# Fitting a minibinder to a YopX domain protein

How can one small protein complement a surface that mixes greasy side chains with charges of both signs? Burying nonpolar groups is generally favorable, but polar groups stripped of water need new partners. The target here is a YopX protein domain-containing protein from Prevotellaceae.

Target sequence: MDKLGYIPGDLVMTNGAPLGTEQDVVYRVTSSDPSKTLKLDDGTVMKGVVRLENLEGVEFGDKGYLFGDCCAWVKDIVPIPLTPAFLEKNGWKKEMYHDWRHYFPLERTLLYLSKGVDIDGAFTVCAGLSHIACISFVHQLQHLFFSLNINHEMEV

Starting 64-residue minibinder: GSFHVELKDGQIEILWMGPADDPDVVEKAEEIAEIIRKDNPEYEVLIQKDNDDDLWIIVRFPKN

The predicted pose of the binder on its target:
Amino acid sequence: MDKLGYIPGDLVMTNGAPLGTEQDVVYRVTSSDPSKTLKLDDGTVMKGVVRLENLEGVEFGDKGYLFGDCCAWVKDIVPIPLTPAFLEKNGWKKEMYHDWRHYFPLERTLLYLSKGVDIDGAFTVCAGLSHIACISFVHQLQHLFFSLNINHEMEV
Amino acid sequence: GSFHVELKDGQIEILWMGPADDPDVVEKAEEIAEIIRKDNPEYEVLIQKDNDDDLWIIVRFPKN
């Protein structure tokens, strides 16, 4: 049921294919059109488009010079892995509980993220003892906070 | 300054140009496609419309 696309404000990267973008550079989504489609003559169908902007102090590569911004198909977007380092950089407080790491946000909410010591990838979204969802990427955390009406100005 | 486009091997580059009924968009798309073709003669460069009649330049892997 992972049906949410990218929305304005999401932090993402690209695979380098959208002209003007570079791999491993963080961009912010400014608009999305999930219904946009383009059919190539080899039968390939691309669906879903976002527009990207540089973060402050970052420039598009030479190709981006042509347009001042970038437009990318969703297939070329690379989600940013959610990591303990990202959470700590953004002020989340870590507490150890047996074989689990719990991360508590600065914002006033009862939600926290939990990650097992031996579990790769995903964080569990928790409220008390309830496991609500699993998330793996920065934009999924941004969507969660957006749904809770919490300001999610985050830095990668 | 001069403009040039250098493509990485094995990547498809796709560029949104704007609405196809705007003659300035069409003219710019043809101009940019020719720049890409000139700089990358081994690549296929297409101009196609999407489902909203927006133009795209599509650059695909080298032609056989």

Nothing here is measured; all structures and outcomes are predictions. Each round makes substitutions in the parent sequence, the best binder so far, which changes only where stated.

## Round 1

Problem: Explain whether Q11V gains or loses affinity compared with the parent sequence.

Solution: Neither; predicted affinity is conserved. Binder loop residue Q11 grazes target N15 and A17. Valine rests against that alanine, apparently adding too little to matter.

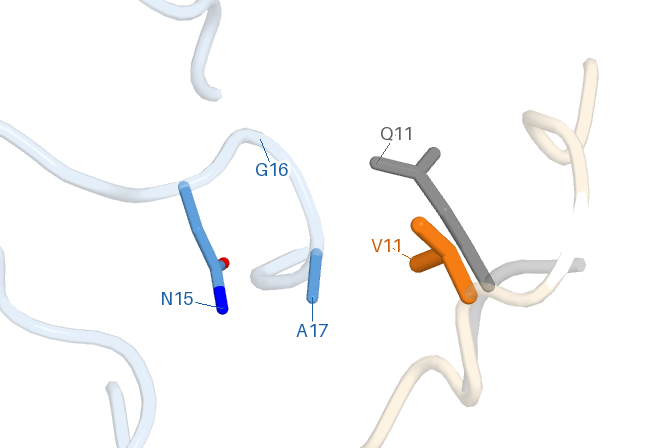
Q11V near target N15 and A17, with the old side chain gray, the new one orange and target residues blue. Each close-up shows one of several predicted models, with close polar atoms joined by dashes; the text goes by what most predictions agree on, which may be fewer bonds.

## Round 2

Problem: Does E13I with D50G enhance affinity?

Solution: No, predicted affinity is diminished. Binder E13 contacts target A17 and L19, hydrogen-bonding to the latter's backbone, while binder D50 forms a salt bridge with target K36. Neither replacement side chain can make such polar bonds, but the variant cannot be placed reliably, and either substitution could be responsible.

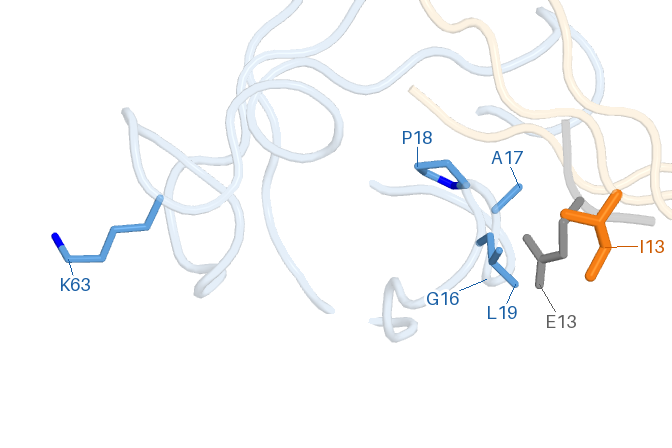
E13I beside target A17, P18 and L19.

## Round 3

Problem: Does the variant with D54Q and R60N lose affinity?

Solution: Yes, a loss is predicted. These third-strand residues form salt bridges, D54 with target K36 and R60 with target D41 and D42. Removing their charges plausibly costs attraction, though the variant's placement is uncertain and the two effects cannot be separated.

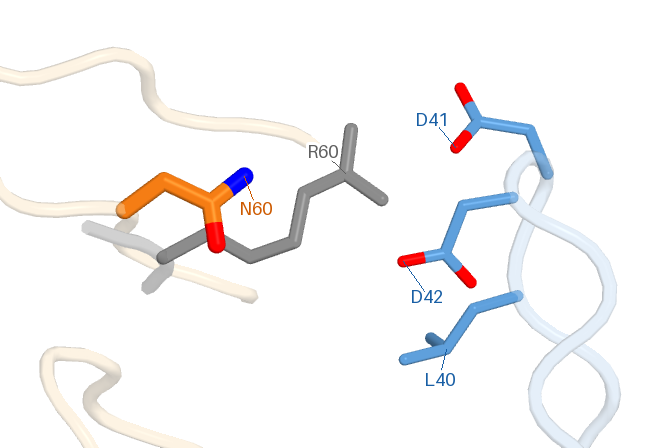
R60N overlaid on the parent's pose, near target D41 and D42.

## Round 4

Problem: What happens to binding with D50Y?

Solution: Predicted binding weakens. On the binder's second strand, D50 lies against target K36 and L38. Tyrosine adds bulk and removes the charge that pairs with the lysine. Either may hurt, but no dependable arrangement emerges to inspect.

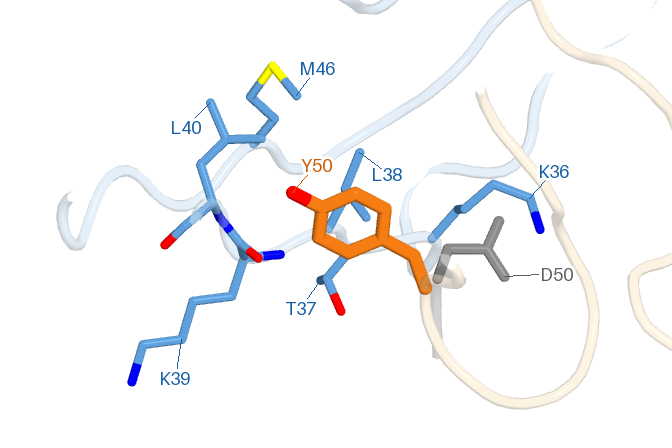
D50Y overlaid on the parent's pose, near target K36 and L38.

## Round 5

Problem: Can I14T out-bind the parent sequence?

Solution: Yes, by a wide predicted margin. Like isoleucine, threonine on the binder's first strand nestles against target M46 and W73, but it also hydrogen-bonds to that tryptophan. Adding a polar bond while keeping the packing probably explains the gain. Elsewhere, binder K63 meets target D42, and binder N51 loses a hydrogen bond to target T37. I14T is carried forward.

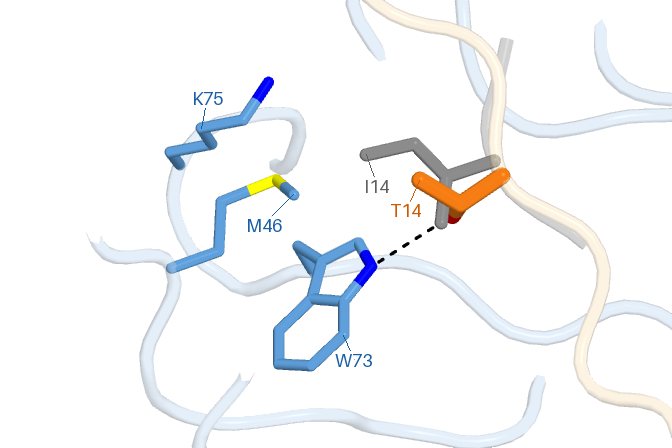
I14T beside target M46 and W73.

## Round 6

Problem: Should we expect W56F to boost binding?

Solution: No, expect a steep decline. From the binder's third strand, W56 spans target L38, V49, C71 and W73. Phenylalanine touches target K36 but misses V49 and C71, suggesting that one ring is too small for this nonpolar patch.

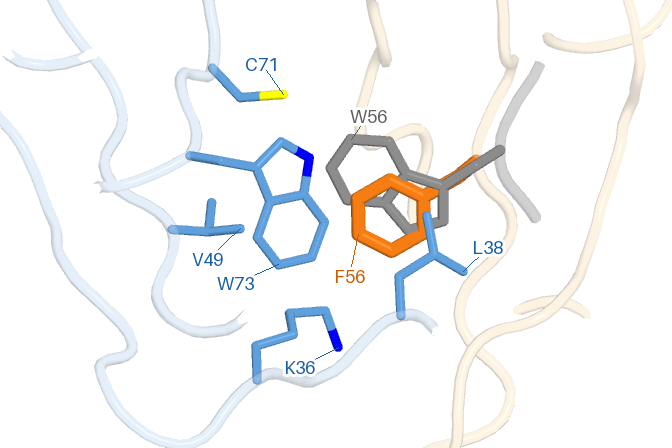
W56F among target L38, V49, C71 and W73.

## Round 7

Problem: Explain whether W56Y gains or loses affinity.

Solution: It loses predicted affinity. Of tryptophan's four partners, tyrosine keeps only target W73, and binder F3 also leaves target L66. A hydroxyl seems no substitute for the broad double ring.

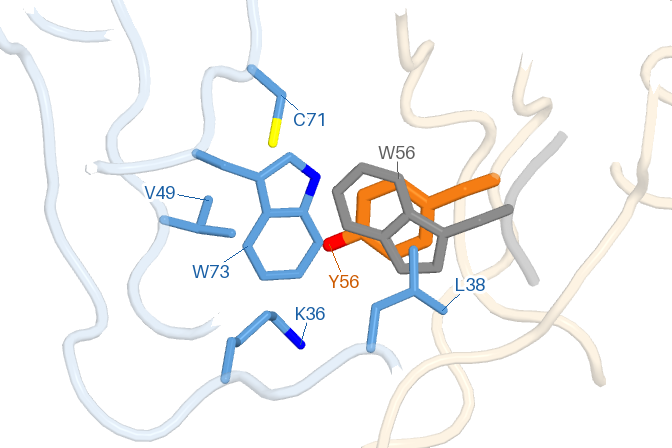
W56Y among target L38, V49, C71 and W73.

## Round 8

Problem: Does W56V show enhanced affinity over the parent sequence?

Solution: No, computed affinity is greatly diminished. Valine reaches only target L38, so hydrophobicity alone appears insufficient. Other contacts shift too: binder T14 loses target M46, and binder W16 trades target R51 for W73.

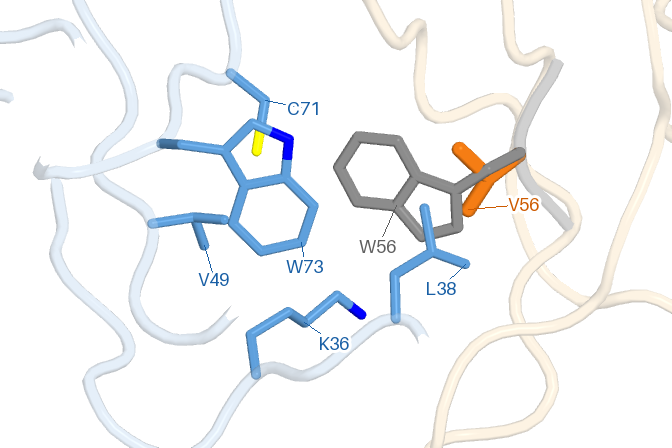
W56V among target L38, V49, C71 and W73.

## Round 9

Problem: Does D50P lose affinity for the target?

Solution: Yes, the predicted loss is large. Proline touches target L38, the salt bridge to target K36 disappears, and the binder sits differently. Lacking a backbone NH, proline may also disturb the strand.

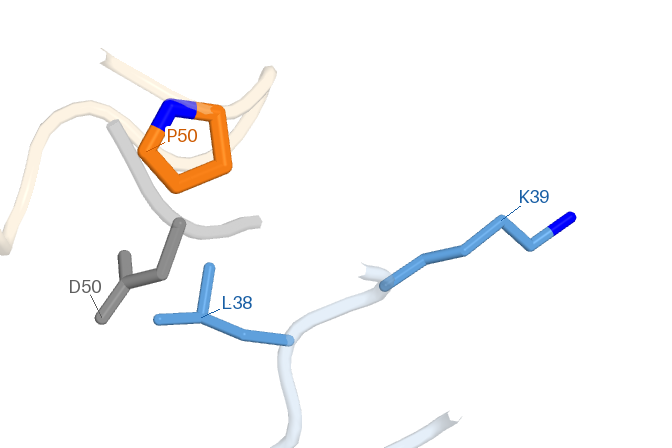
D50P near target L38 and K39, with the old binder overlaid on the new pose.

## Round 10

Problem: What happens if we combine Q11D and D52R?

Solution: Modelled binding gets much weaker. Binder position 11 loses its contact with target A17. In another binder loop, D52 pairs with target K36 while sitting near target D33. Arginine reverses this, bridging to the aspartate but facing the lysine's like charge. Neither substitution can be blamed alone.

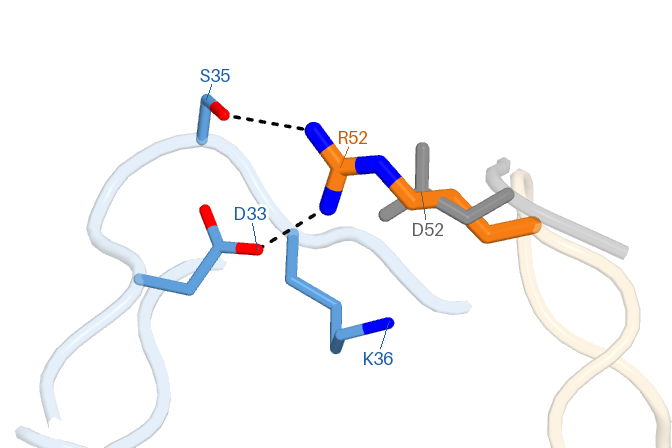
D52R beside target D33, S35 and K36.

## Round 11

Problem: Can F3L out-bind the parent sequence?

Solution: No, it is predicted to fall far short. Binder loop residue F3 leans on target L19, K63 and L66. The leucine variant has no trustworthy placement, so contacts leave the cause unresolved.

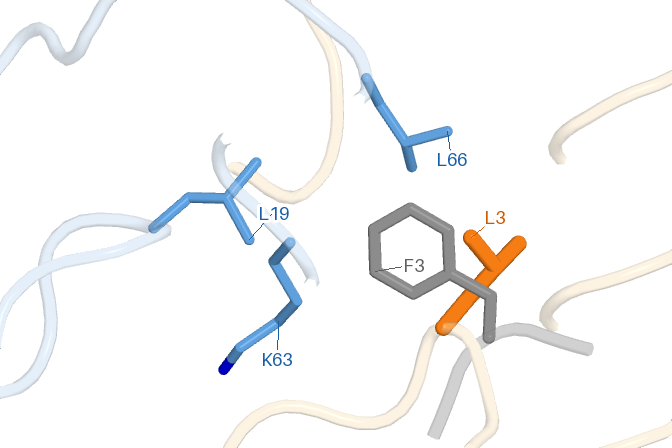
F3L overlaid on the parent's pose, near target L19, K63 and L66.

## Round 12

Problem: Should we expect W56L to boost binding?

Solution: No, expect a decline. Like valine, leucine retains only target L38. Binder W16 picks up target A72 and W73 while losing R51, which apparently cannot make up for the reduced coverage.

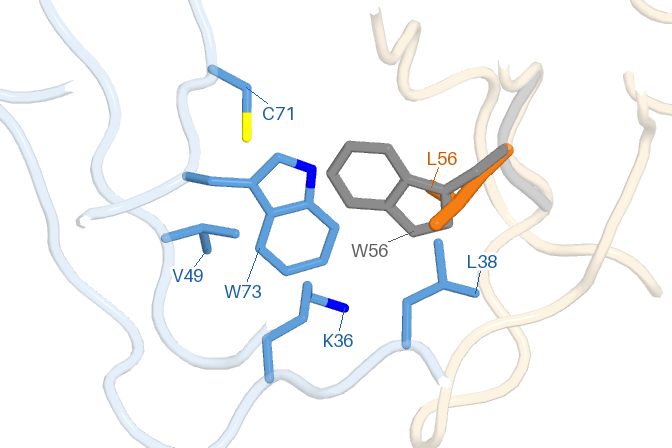
W56L among target L38, V49, C71 and W73.

## Round 13

Problem: Explain whether M17W gains or loses affinity.

Solution: Neither; computed affinity is conserved. Both side chains lie against target F67 from the binder's first strand, and the larger one finds no additional partner.

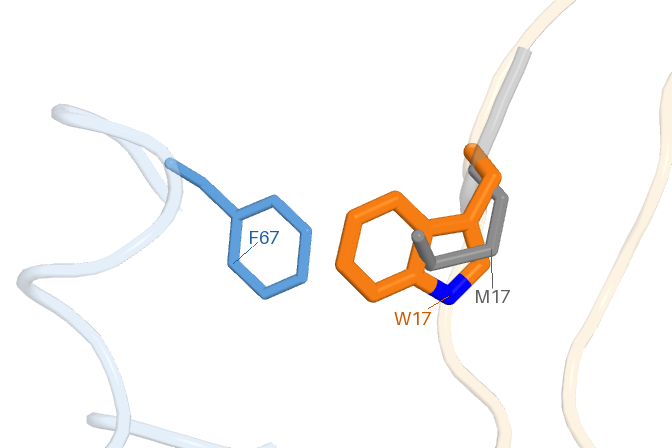
M17W beside target F67.

## Round 14

Problem: Does Q11L show enhanced affinity?

Solution: Yes, predicted affinity is enhanced. Glutamine rests on target A17, whereas leucine only brushes target N15, so the contacts do not explain the gain. Q11L joins I14T in the parent sequence.

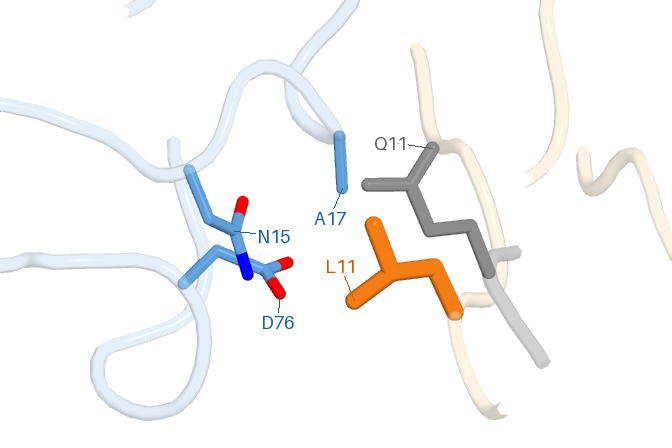
Q11L near target N15, A17 and D76.

## Round 15

Problem: Does the variant with E13A and W16E lose affinity?

Solution: No, it gains predicted affinity. On the binder's first strand, A13 preserves packing with target A17 and L19. Binder E16 still touches target C71 and replaces tryptophan's packing against target R51 with a salt bridge. Binder V5 also reaches target L19. Charge pairing is a plausible contributor, but neither substitution is tested alone. Both are carried forward.

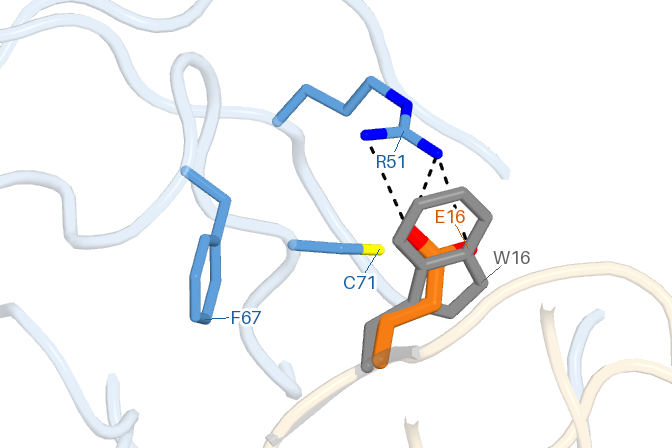
W16E near target R51, F67 and C71.

## Round 16

Problem: What happens to binding with F3T and D50F?

Solution: It is predicted to weaken sharply. The binder gives up an aromatic ring against target L19 and L66 and a charge paired with target K36, and its position becomes uncertain. This fits the other D50 replacements, although F3T may contribute.

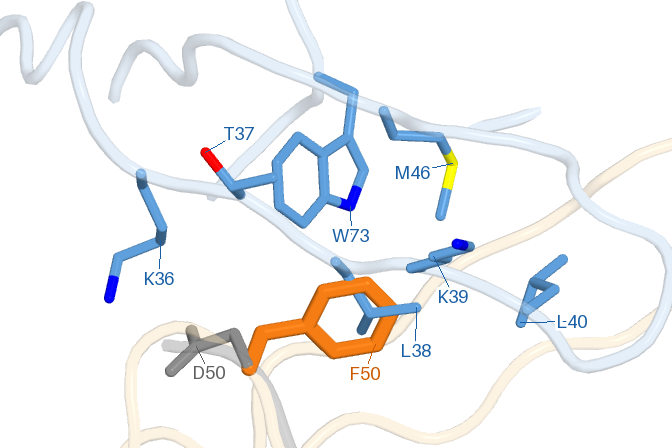
D50F overlaid on the parent's pose, near target K36 and L38.

## Round 17

Problem: Can D52H out-bind the parent sequence?

Solution: No, the prediction is a tie. Histidine hydrogen-bonds to target S35 and lies against S35 and K36. These contacts, with relief from repulsion by target D33, may offset the lost salt bridge.

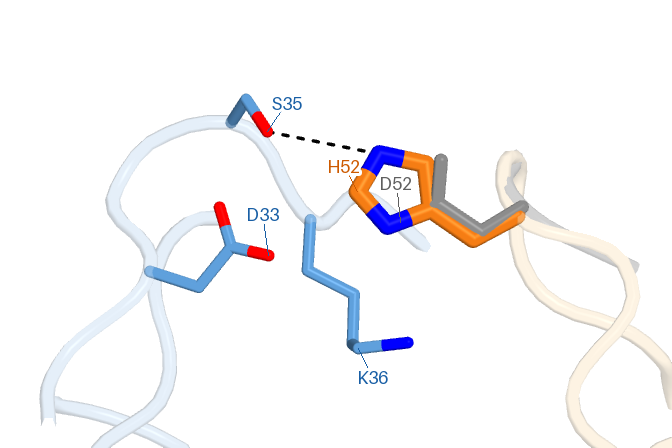
D52H beside target D33, S35 and K36.

## Round 18

Problem: Should we expect F3V to boost binding?

Solution: No, expect little change. Valine loses target L19 and only skims L66, so the ring seems dispensable in this parent. Why leucine fares so much worse in an earlier parent remains unclear.

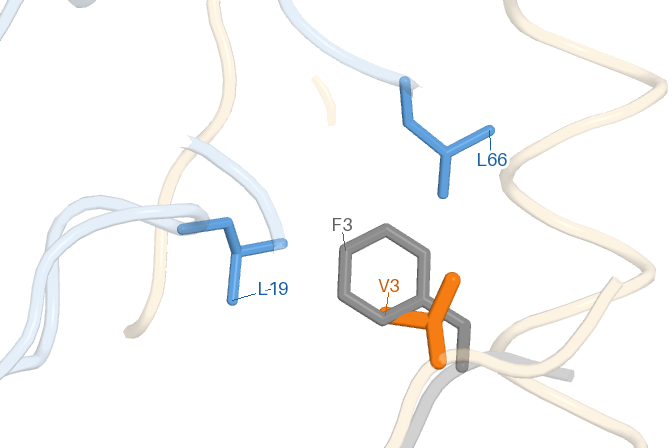
F3V near target L19 and L66.

## Round 19

Problem: Explain whether I32L gains or loses affinity.

Solution: Neither; modelled affinity is conserved. Binder helix residue I32 makes no lasting target contact, and leucine scarcely reaches target L66, suggesting a peripheral position.

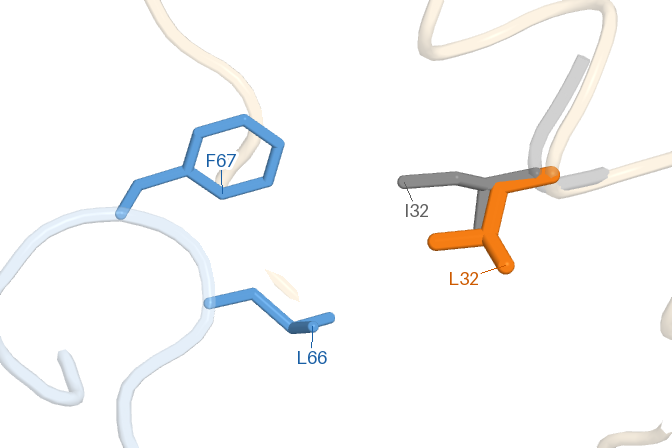
I32L near target L66 and F67.

## What this target wants

The best design carries Q11L, E13A, I14T and W16E. It has a confidently modelled interface and is predicted to bind far better than the start.

Final sequence: GSFHVELKDGLIATLEMGPADDPDVVEKAEEIAEIIRKDNPEYEVLIQKDNDDDLWIIVRFPKN

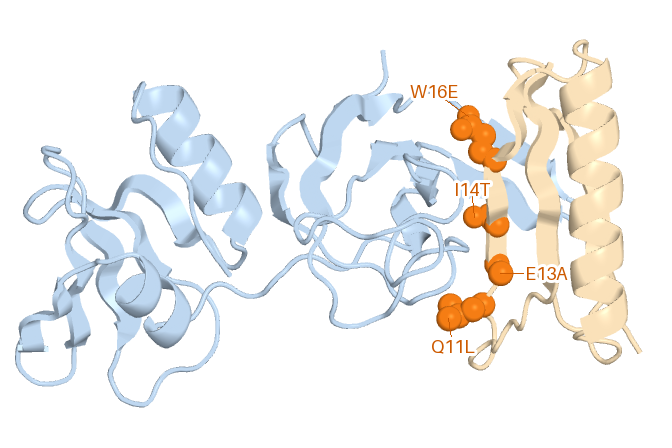
The final complex, with the target pale blue, the binder pale orange and side chains that differ from the start as orange spheres.

The predictions favor tryptophan at binder position 56, covering target L38, V49, C71 and W73, and threonine at 14, against target M46 and W73. They also favor leucine at 11, for unclear reasons, and the combination of alanine at 13 with glutamate at 16, facing target R51.

Around this packing, they favor complementary charges: binder D50 toward target K36 and, on evidence from a joint change, binder D54 toward the same lysine and R60 toward target D41 and D42. There is some latitude, since M17W, I32L, D52H and F3V each leave predicted binding about level.

The predictions argue against smaller side chains at 56, replacing D50, neutralizing D54 and R60 together, and combining Q11D with D52R. F3L is also disfavored in the one parent where it is tried.